Student: The target is a DUF6881 domain-containing protein: MTTRYYQRVRWLHDDPDDPVLLWAEVVDGWEVRKVDEFVDGHLVWADGEKESESTVLGTAPVPAPEEIAQKPQFLIKLVDRETFERVWQRALASGK

The starting minibinder is: MSIRVSTSFGYRTYRLRFRQRKGGRRMALEVIVRVDKKTGEITVEIPLYGYFVINDESDVEEVKEIIEKYQPDLAEEAVEEIRKRISQ

This is the structural model for those sequences.
Amino acid sequence: MTTRYYQRVRWLHDDPDDPVLLWAEVVDGWEVRKVDEFVDGHLVWADGEKESESTVLGTAPVPAPEEIAQKPQFLIKLVDRETFERVWQRALASGK
Amino acid sequence: MSIRVSTSFGYRTYRLRFRQRKGGRRMALEVIVRVDKKTGEITVEIPLYGYFVINDESDVEEVKEIIEKYQPDLAEEAVEEIRKRISQ
């Protein structure tokens, strides 16, 4: 059985060199697409075959959403596919 | 492996990225080492996976255990680089 879900993680920190929103499509515990969103609004993306130059897929398996939710620096929300796809298309259009 | 060094918000920050290809997919382990410029406090963060205050070698071993769990092929290289940046 294949599990697939989409998440948005808000990463609480003060460093503009790190993303503030971590978007991911997760399949069977693996990140298969990601978008990192920075405080200045720029987006970077990766899908394992291609990426904007500053980003690749992270380590797998991804921690479960409930594990992420217990860490105080992260605020996680599961989002629907349509929401992720809009962010994905915006990332592709904006950064290459 | 690549490394990016920056200074902001009172920290010297080393962003270490260890790339590998697994099953045709390009992947990376990202490790962030921060040194507080005022106090000298050292932290290591692996986003989503762990956050560690480093006071001695036993703390570095905790970081190694987390990396070994998820990316065993990179653990030795990552820990070696972490030790190098801690000693600066």

Every structure and binding effect we discuss is a computational prediction, not a measurement.

So if I introduce E45N in binder strand 4, with no reliable pose to show what E45 touches, does predicted binding go down?

Tutor: Yes, it drops. The mutant cannot be placed reliably either, so contacts offer no explanation. E45 stays.

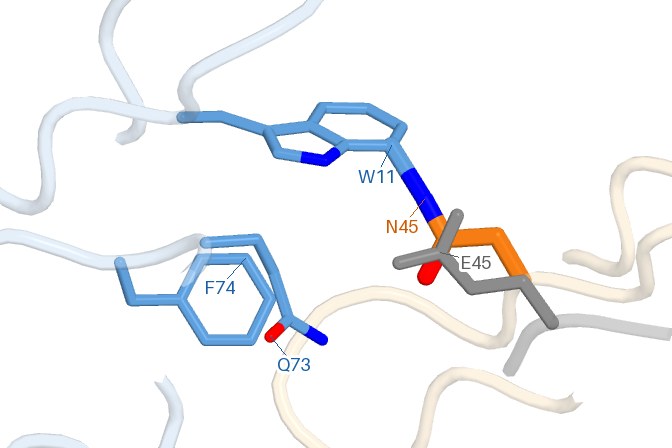
E45N near target W11, Q73 and F74, with the old side chain gray, the new one orange and target residues blue. The close-ups each come from a single predicted structure, whose polar contacts are dashed; a bond that most other predictions lack is treated as absent in the text.

Student: F9 sits in a binder loop, its contacts also unknown. Claim: the F9K mutant and the starting design are predicted to bind about equally. True or false?

Tutor: False; the mutant is predicted to bind far better and becomes the best design so far. It has a defined pose, with K9 grazing target D14. Lysine may suit that acidic loop, though so faint a contact hardly explains so large a gain.

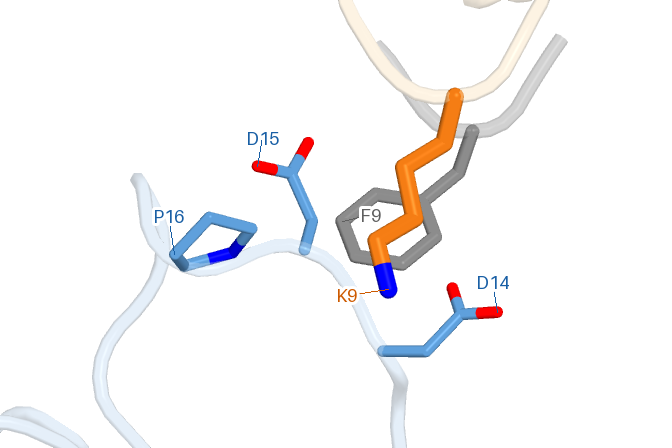
F9K beside target D14, D15 and P16.

Student: In the binder's strands, A28 rests on target V56 and pairs backbones with L57 and T59. E45 touches target W11 and hydrogen-bonds to Q73, while Y49 bonds to the target backbone at A60 and P61 and contacts P63. Is A28L/E45A/Y49F predicted to be the better binder?

Tutor: No, predicted far worse, so it is dropped. L28 loses the T59 bond, A45 only brushes W11, and F49 retains just P63. The lost hydrogen bonds probably matter, but no single substitution can be blamed.

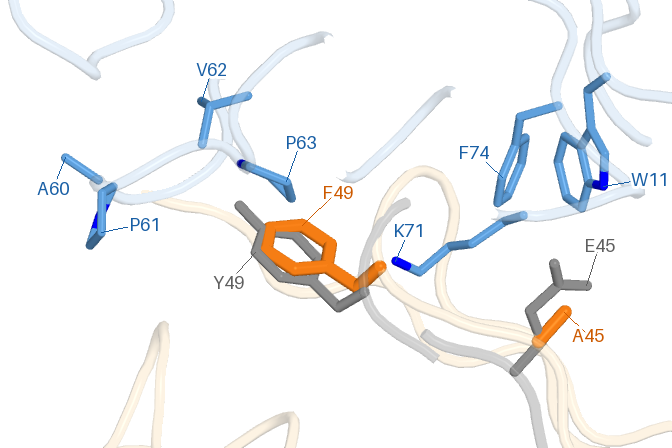
Y49F and E45A with target W11, A60, P61 and P63.

Student: Binder S8, in strand 1, just reaches target D15. How would S8R change engagement with the target?

Tutor: It strengthens predicted engagement and is carried forward. R8 forms a salt bridge and a backbone hydrogen bond with target D14 and lies against P16. A long, positive side chain apparently reaches this acidic loop better.

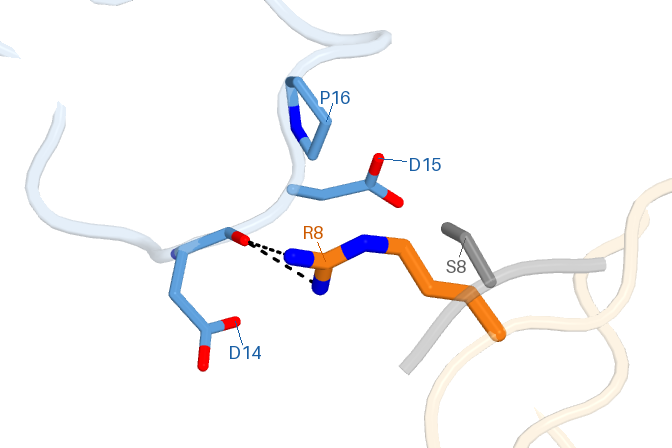
S8R beside target D14, D15 and P16.

Student: Consider E62L in binder helix 1, where E62 makes no lasting target contact. Does it raise, lower, or preserve binding?

Tutor: It roughly preserves predicted binding. Leucine makes no lasting contact either, which is probably why. The best design so far is unchanged.

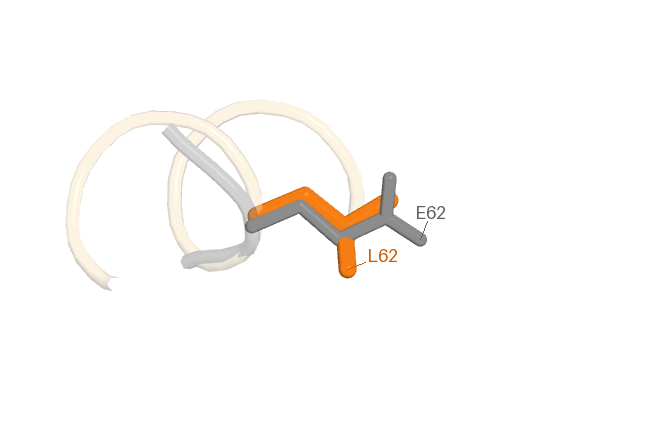
E62L, with no target residue close enough to draw.

Student: Binder K22 in strand 2 grazes target W30 and T59, A28 pairs with target L57 and T59, and loop residue P47 rests on target W11. If I introduce K22S/A28Q/P47I, does binding go down?

Tutor: Yes, predicted binding drops sharply, and the mutant is set aside. No reliable pose remains. The strand pairing or the fit against W11 may be disturbed, but the three effects cannot be separated.

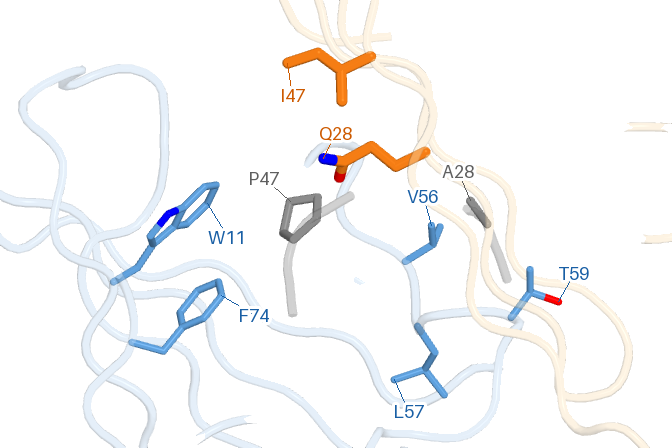
A28Q and P47I laid onto the earlier design's pose, near target W11, V56, L57 and T59.

Student: Binder E30, in strand 3, sits near the like-charged target D18, while E62 and I66 in helix 1 have no stable target partner. Claim: E30Y/E62L/I66H and the best design so far bind about equally. True or false?

Tutor: False; the mutant is predicted to bind better, and all three substitutions are kept. Y30 lightly touches D18, and L62 and H66 remain off the interface. Relief of charge repulsion is plausible, since E62L alone changes little, but I66H could contribute.

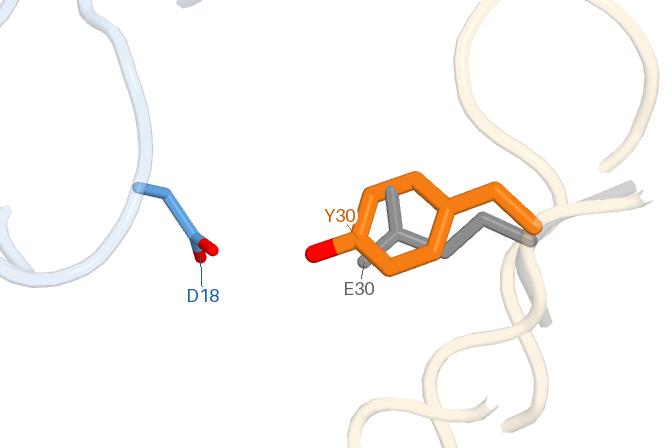
E30Y beside target D18.

Student: Binder L74, in helix 2, only brushes target T59. Is L74G predicted to be the better binder?

Tutor: No, predicted worse, so L74 stays. The contact disappears, as does binder Q20's hydrogen bond to T59. Glycine may loosen the helix and the packing around it.

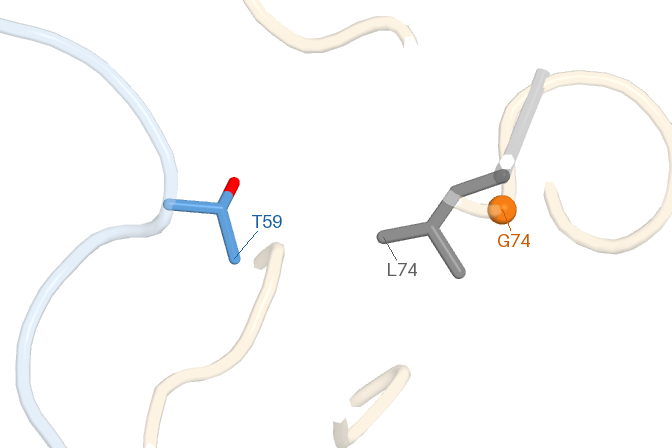
L74G near target T59.

Student: In the binder's strands, S6 grazes target D17, I32 and E45 lie against target W11, and E45 bonds to Q73. How would S6R/I32V/E45L change engagement?

Tutor: It greatly weakens predicted engagement and is discarded. R6 gains a salt bridge to D17, but V32 leaves W11, and L45 keeps W11 without the Q73 bond. Binder R8 also lets go of target D14. Together, the losses seem to outweigh the new charge pair.

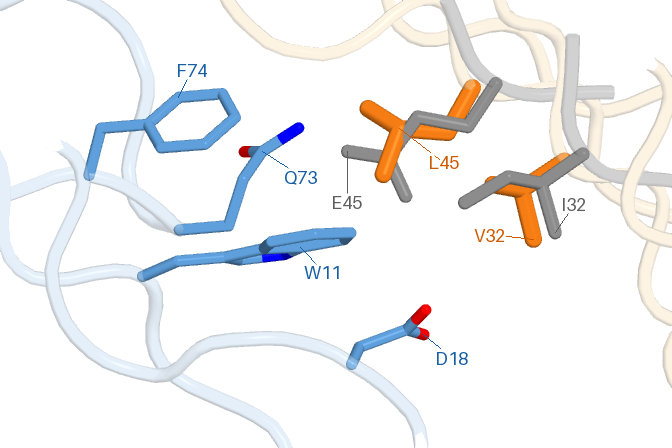
E45L and I32V with target W11, D18, Q73 and F74.

Student: Binder R8 holds target D14 through P16, Y49 covers target A60 through P63, and Y70 in helix 1 meets target A60 and P61. Consider R8M/Y49L/Y70L. Does it raise, lower, or preserve binding?

Tutor: It about preserves predicted binding and is not adopted. M8 loses D14, L49 keeps only P63, and L70 only A60. New interactions may compensate: binder K9 forms a salt bridge with target D14, and binder Q71 hydrogen-bonds to target T59.

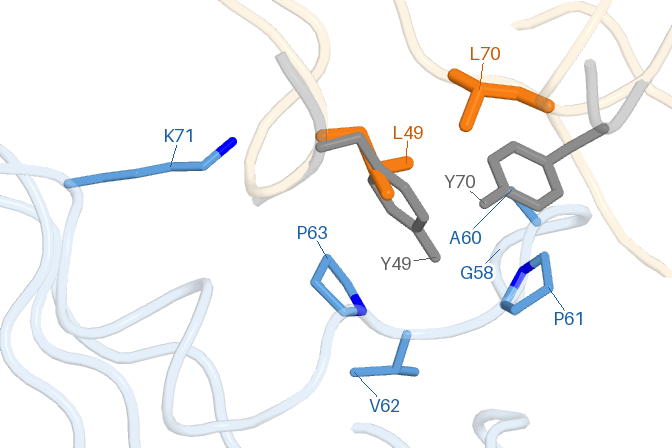
Y49L and Y70L with target A60, P61, V62 and P63.

Student: If I introduce E45D, shortening the binder side chain that reaches target W11 and Q73, does binding go down?

Tutor: No, the prediction holds steady, and E45 is retained. D45 merely grazes W11 and loses Q73, while binder R34 gains a salt bridge to target D15. The Q73 bond therefore looks replaceable.

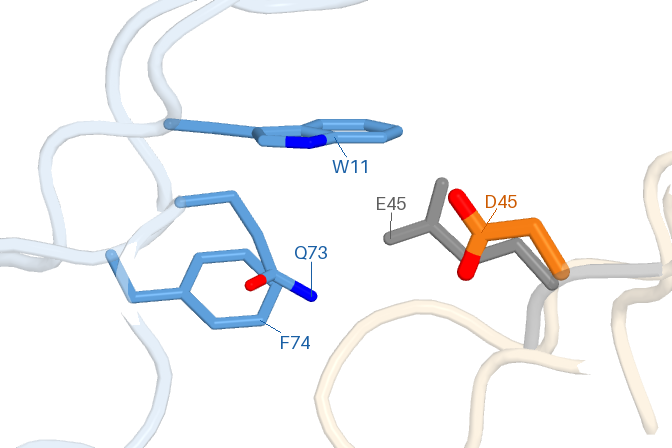
E45D near target W11, Q73 and F74.

Student: In binder strand 3, R25 touches target V32, while R26 lies against target G48 and E49 and forms a salt bridge with E51. Y49, in strand 5, covers target A60 through P63. Claim: R25K/R26I/Y49L and the best design so far bind about equally. True or false?

Tutor: False; the mutant is predicted to bind worse and is dropped. K25 shifts to G48, I26 keeps only a backbone bond to G48, and L49 retains P63 and a backbone bond to target K71. Losing both the salt bridge and the tyrosine's broad contact may explain it, though no substitution is isolated.

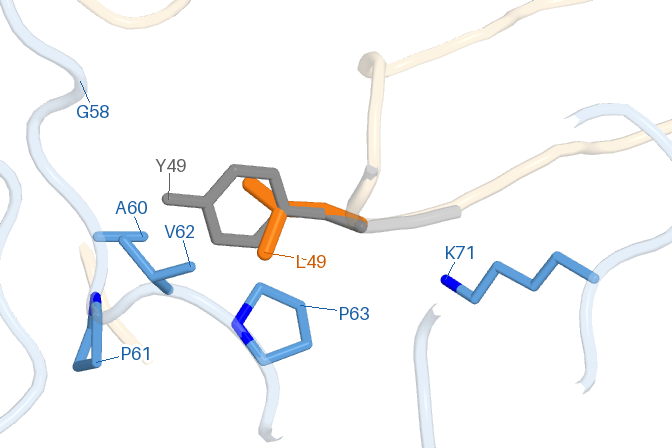
Y49L with target A60, P61, V62, P63 and K71.

Student: Binder R4, in strand 1, has no persistent target contact. Is R4S predicted to be the better binder?

Tutor: No, predicted comparable, so R4 stays. Serine also lacks a partner. Binder R8 loses its salt bridge to target D14, suggesting that this bridge is not essential.

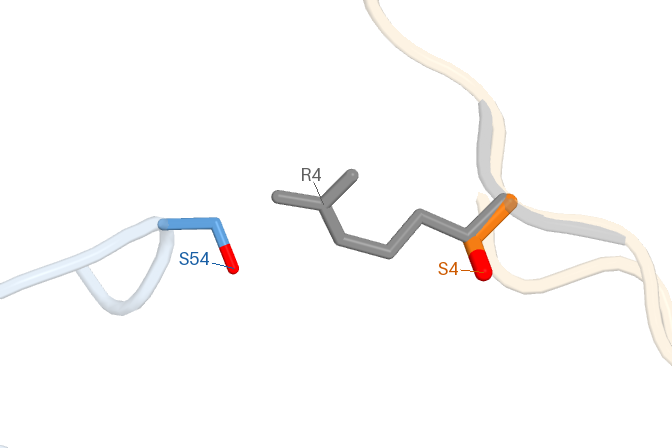
R4S near target S54.

Student: Binder loop residue L48 nestles among target V9, L22, I68 and F74, and its backbone bonds to K71. How would L48Y change engagement?

Tutor: It weakens predicted engagement, so L48 remains. Y48 keeps those contacts and adds target P63, but binder E45 loses W11 and Q73, and binder Y49 loses V62. The larger ring probably fits this hydrophobic pocket only by displacing its neighbours.

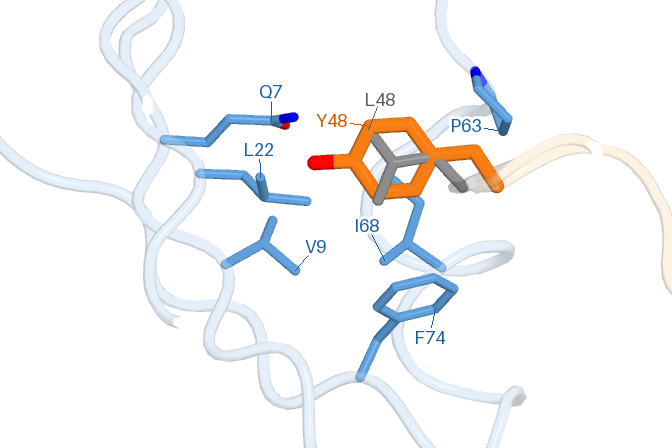
L48Y among target V9, L22, P63, I68 and F74.

Student: Consider R19N in binder strand 2, where R19 hydrogen-bonds to the backbone of target S54. Does it raise, lower, or preserve binding?

Tutor: It lowers predicted binding and is not kept. N19 has no stable target partner, and binder R17 also loses a bond to S54. Asparagine is probably too short to reach that loop.

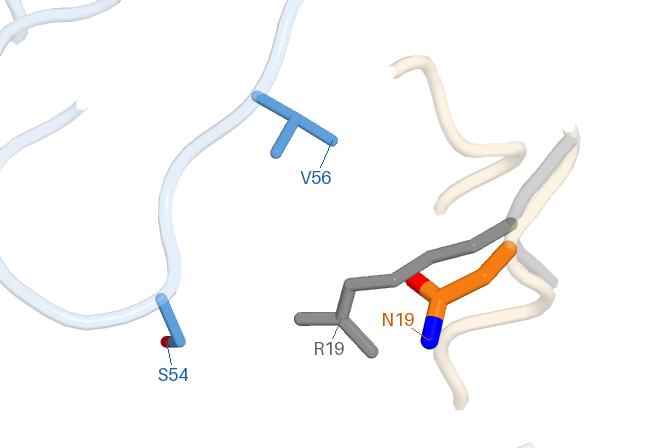
R19N near target S54 and V56.

Student: If I introduce P47Y, replacing the binder loop proline that rests on target W11, does binding go down?

Tutor: Yes, predicted binding falls steeply, and P47 stays. Y47 still touches W11, but binder R26 loses its packing against target G48 and E49, and binder M27 leaves target W30. Proline's compact, rigid ring may set a loop shape that seats the rest of the binder.

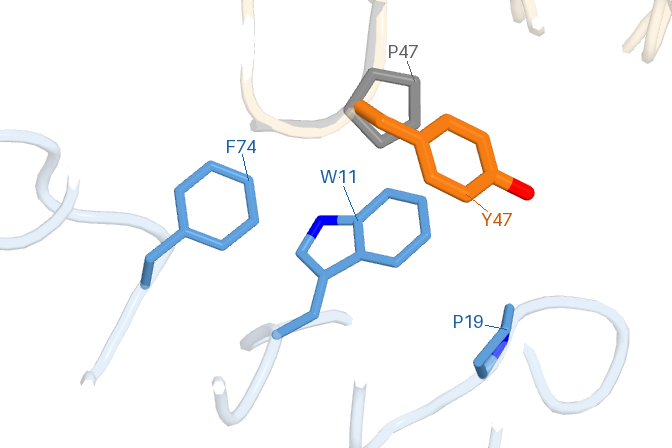
P47Y with target W11, P19 and F74.

Student: Binder Y30 just grazes target D18. Claim: Y30W and the best design so far bind about equally. True or false?

Tutor: True, about equally in the prediction, so Y30 is retained. The tryptophan lies against target W11 and P19 without a clear benefit. Avoiding negative charge here may matter more than adding surface.

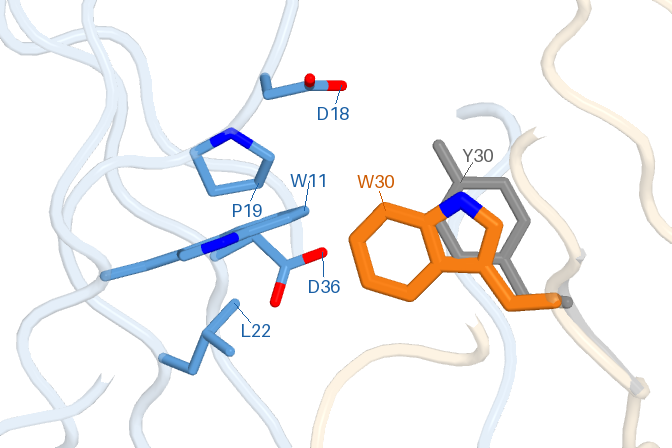
Y30W with target W11, D18 and P19.

Student: Which design is best overall?

Tutor: The one carrying S8R/F9K/E30Y/E62L/I66H, which has a confidently modelled interface and is predicted to bind far better than the start: MSIRVSTRKGYRTYRLRFRQRKGGRRMALYVIVRVDKKTGEITVEIPLYGYFVINDESDVELVKEHIEKYQPDLAEEAVEEIRKRISQ

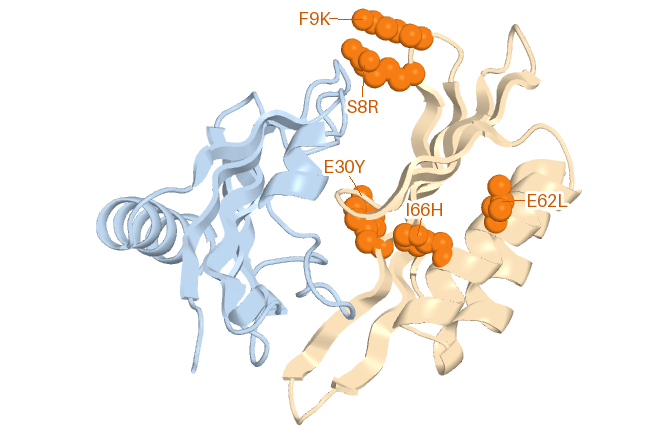
The final complex, with the target pale blue, the binder pale orange and side chains that differ from the start as orange spheres.

Student: What does this target want from a binder?

Tutor: The predictions favor closely fitted hydrophobic contacts: binder L48 in the pocket of target V9, L22, I68 and F74, with binder P47 and I32 against target W11. Binder A28 pairs backbones with target L57 and T59, while Y49 covers target A60 through P63, although leucine is tolerated there in one combination. At binder position 45, either acidic residue serves.

Around this core, they favor long, positive binder side chains: R8 and K9 by the target's acidic D14 to D18 loop, R19 reaching target S54, and R26 by target E51. A neutral aromatic suits position 30. They disfavor tyrosine at 47 or 48, asparagine at 19 or 45, phenylalanine at 9 and glycine at 74. An added contact is not expected to help much if it unseats existing ones.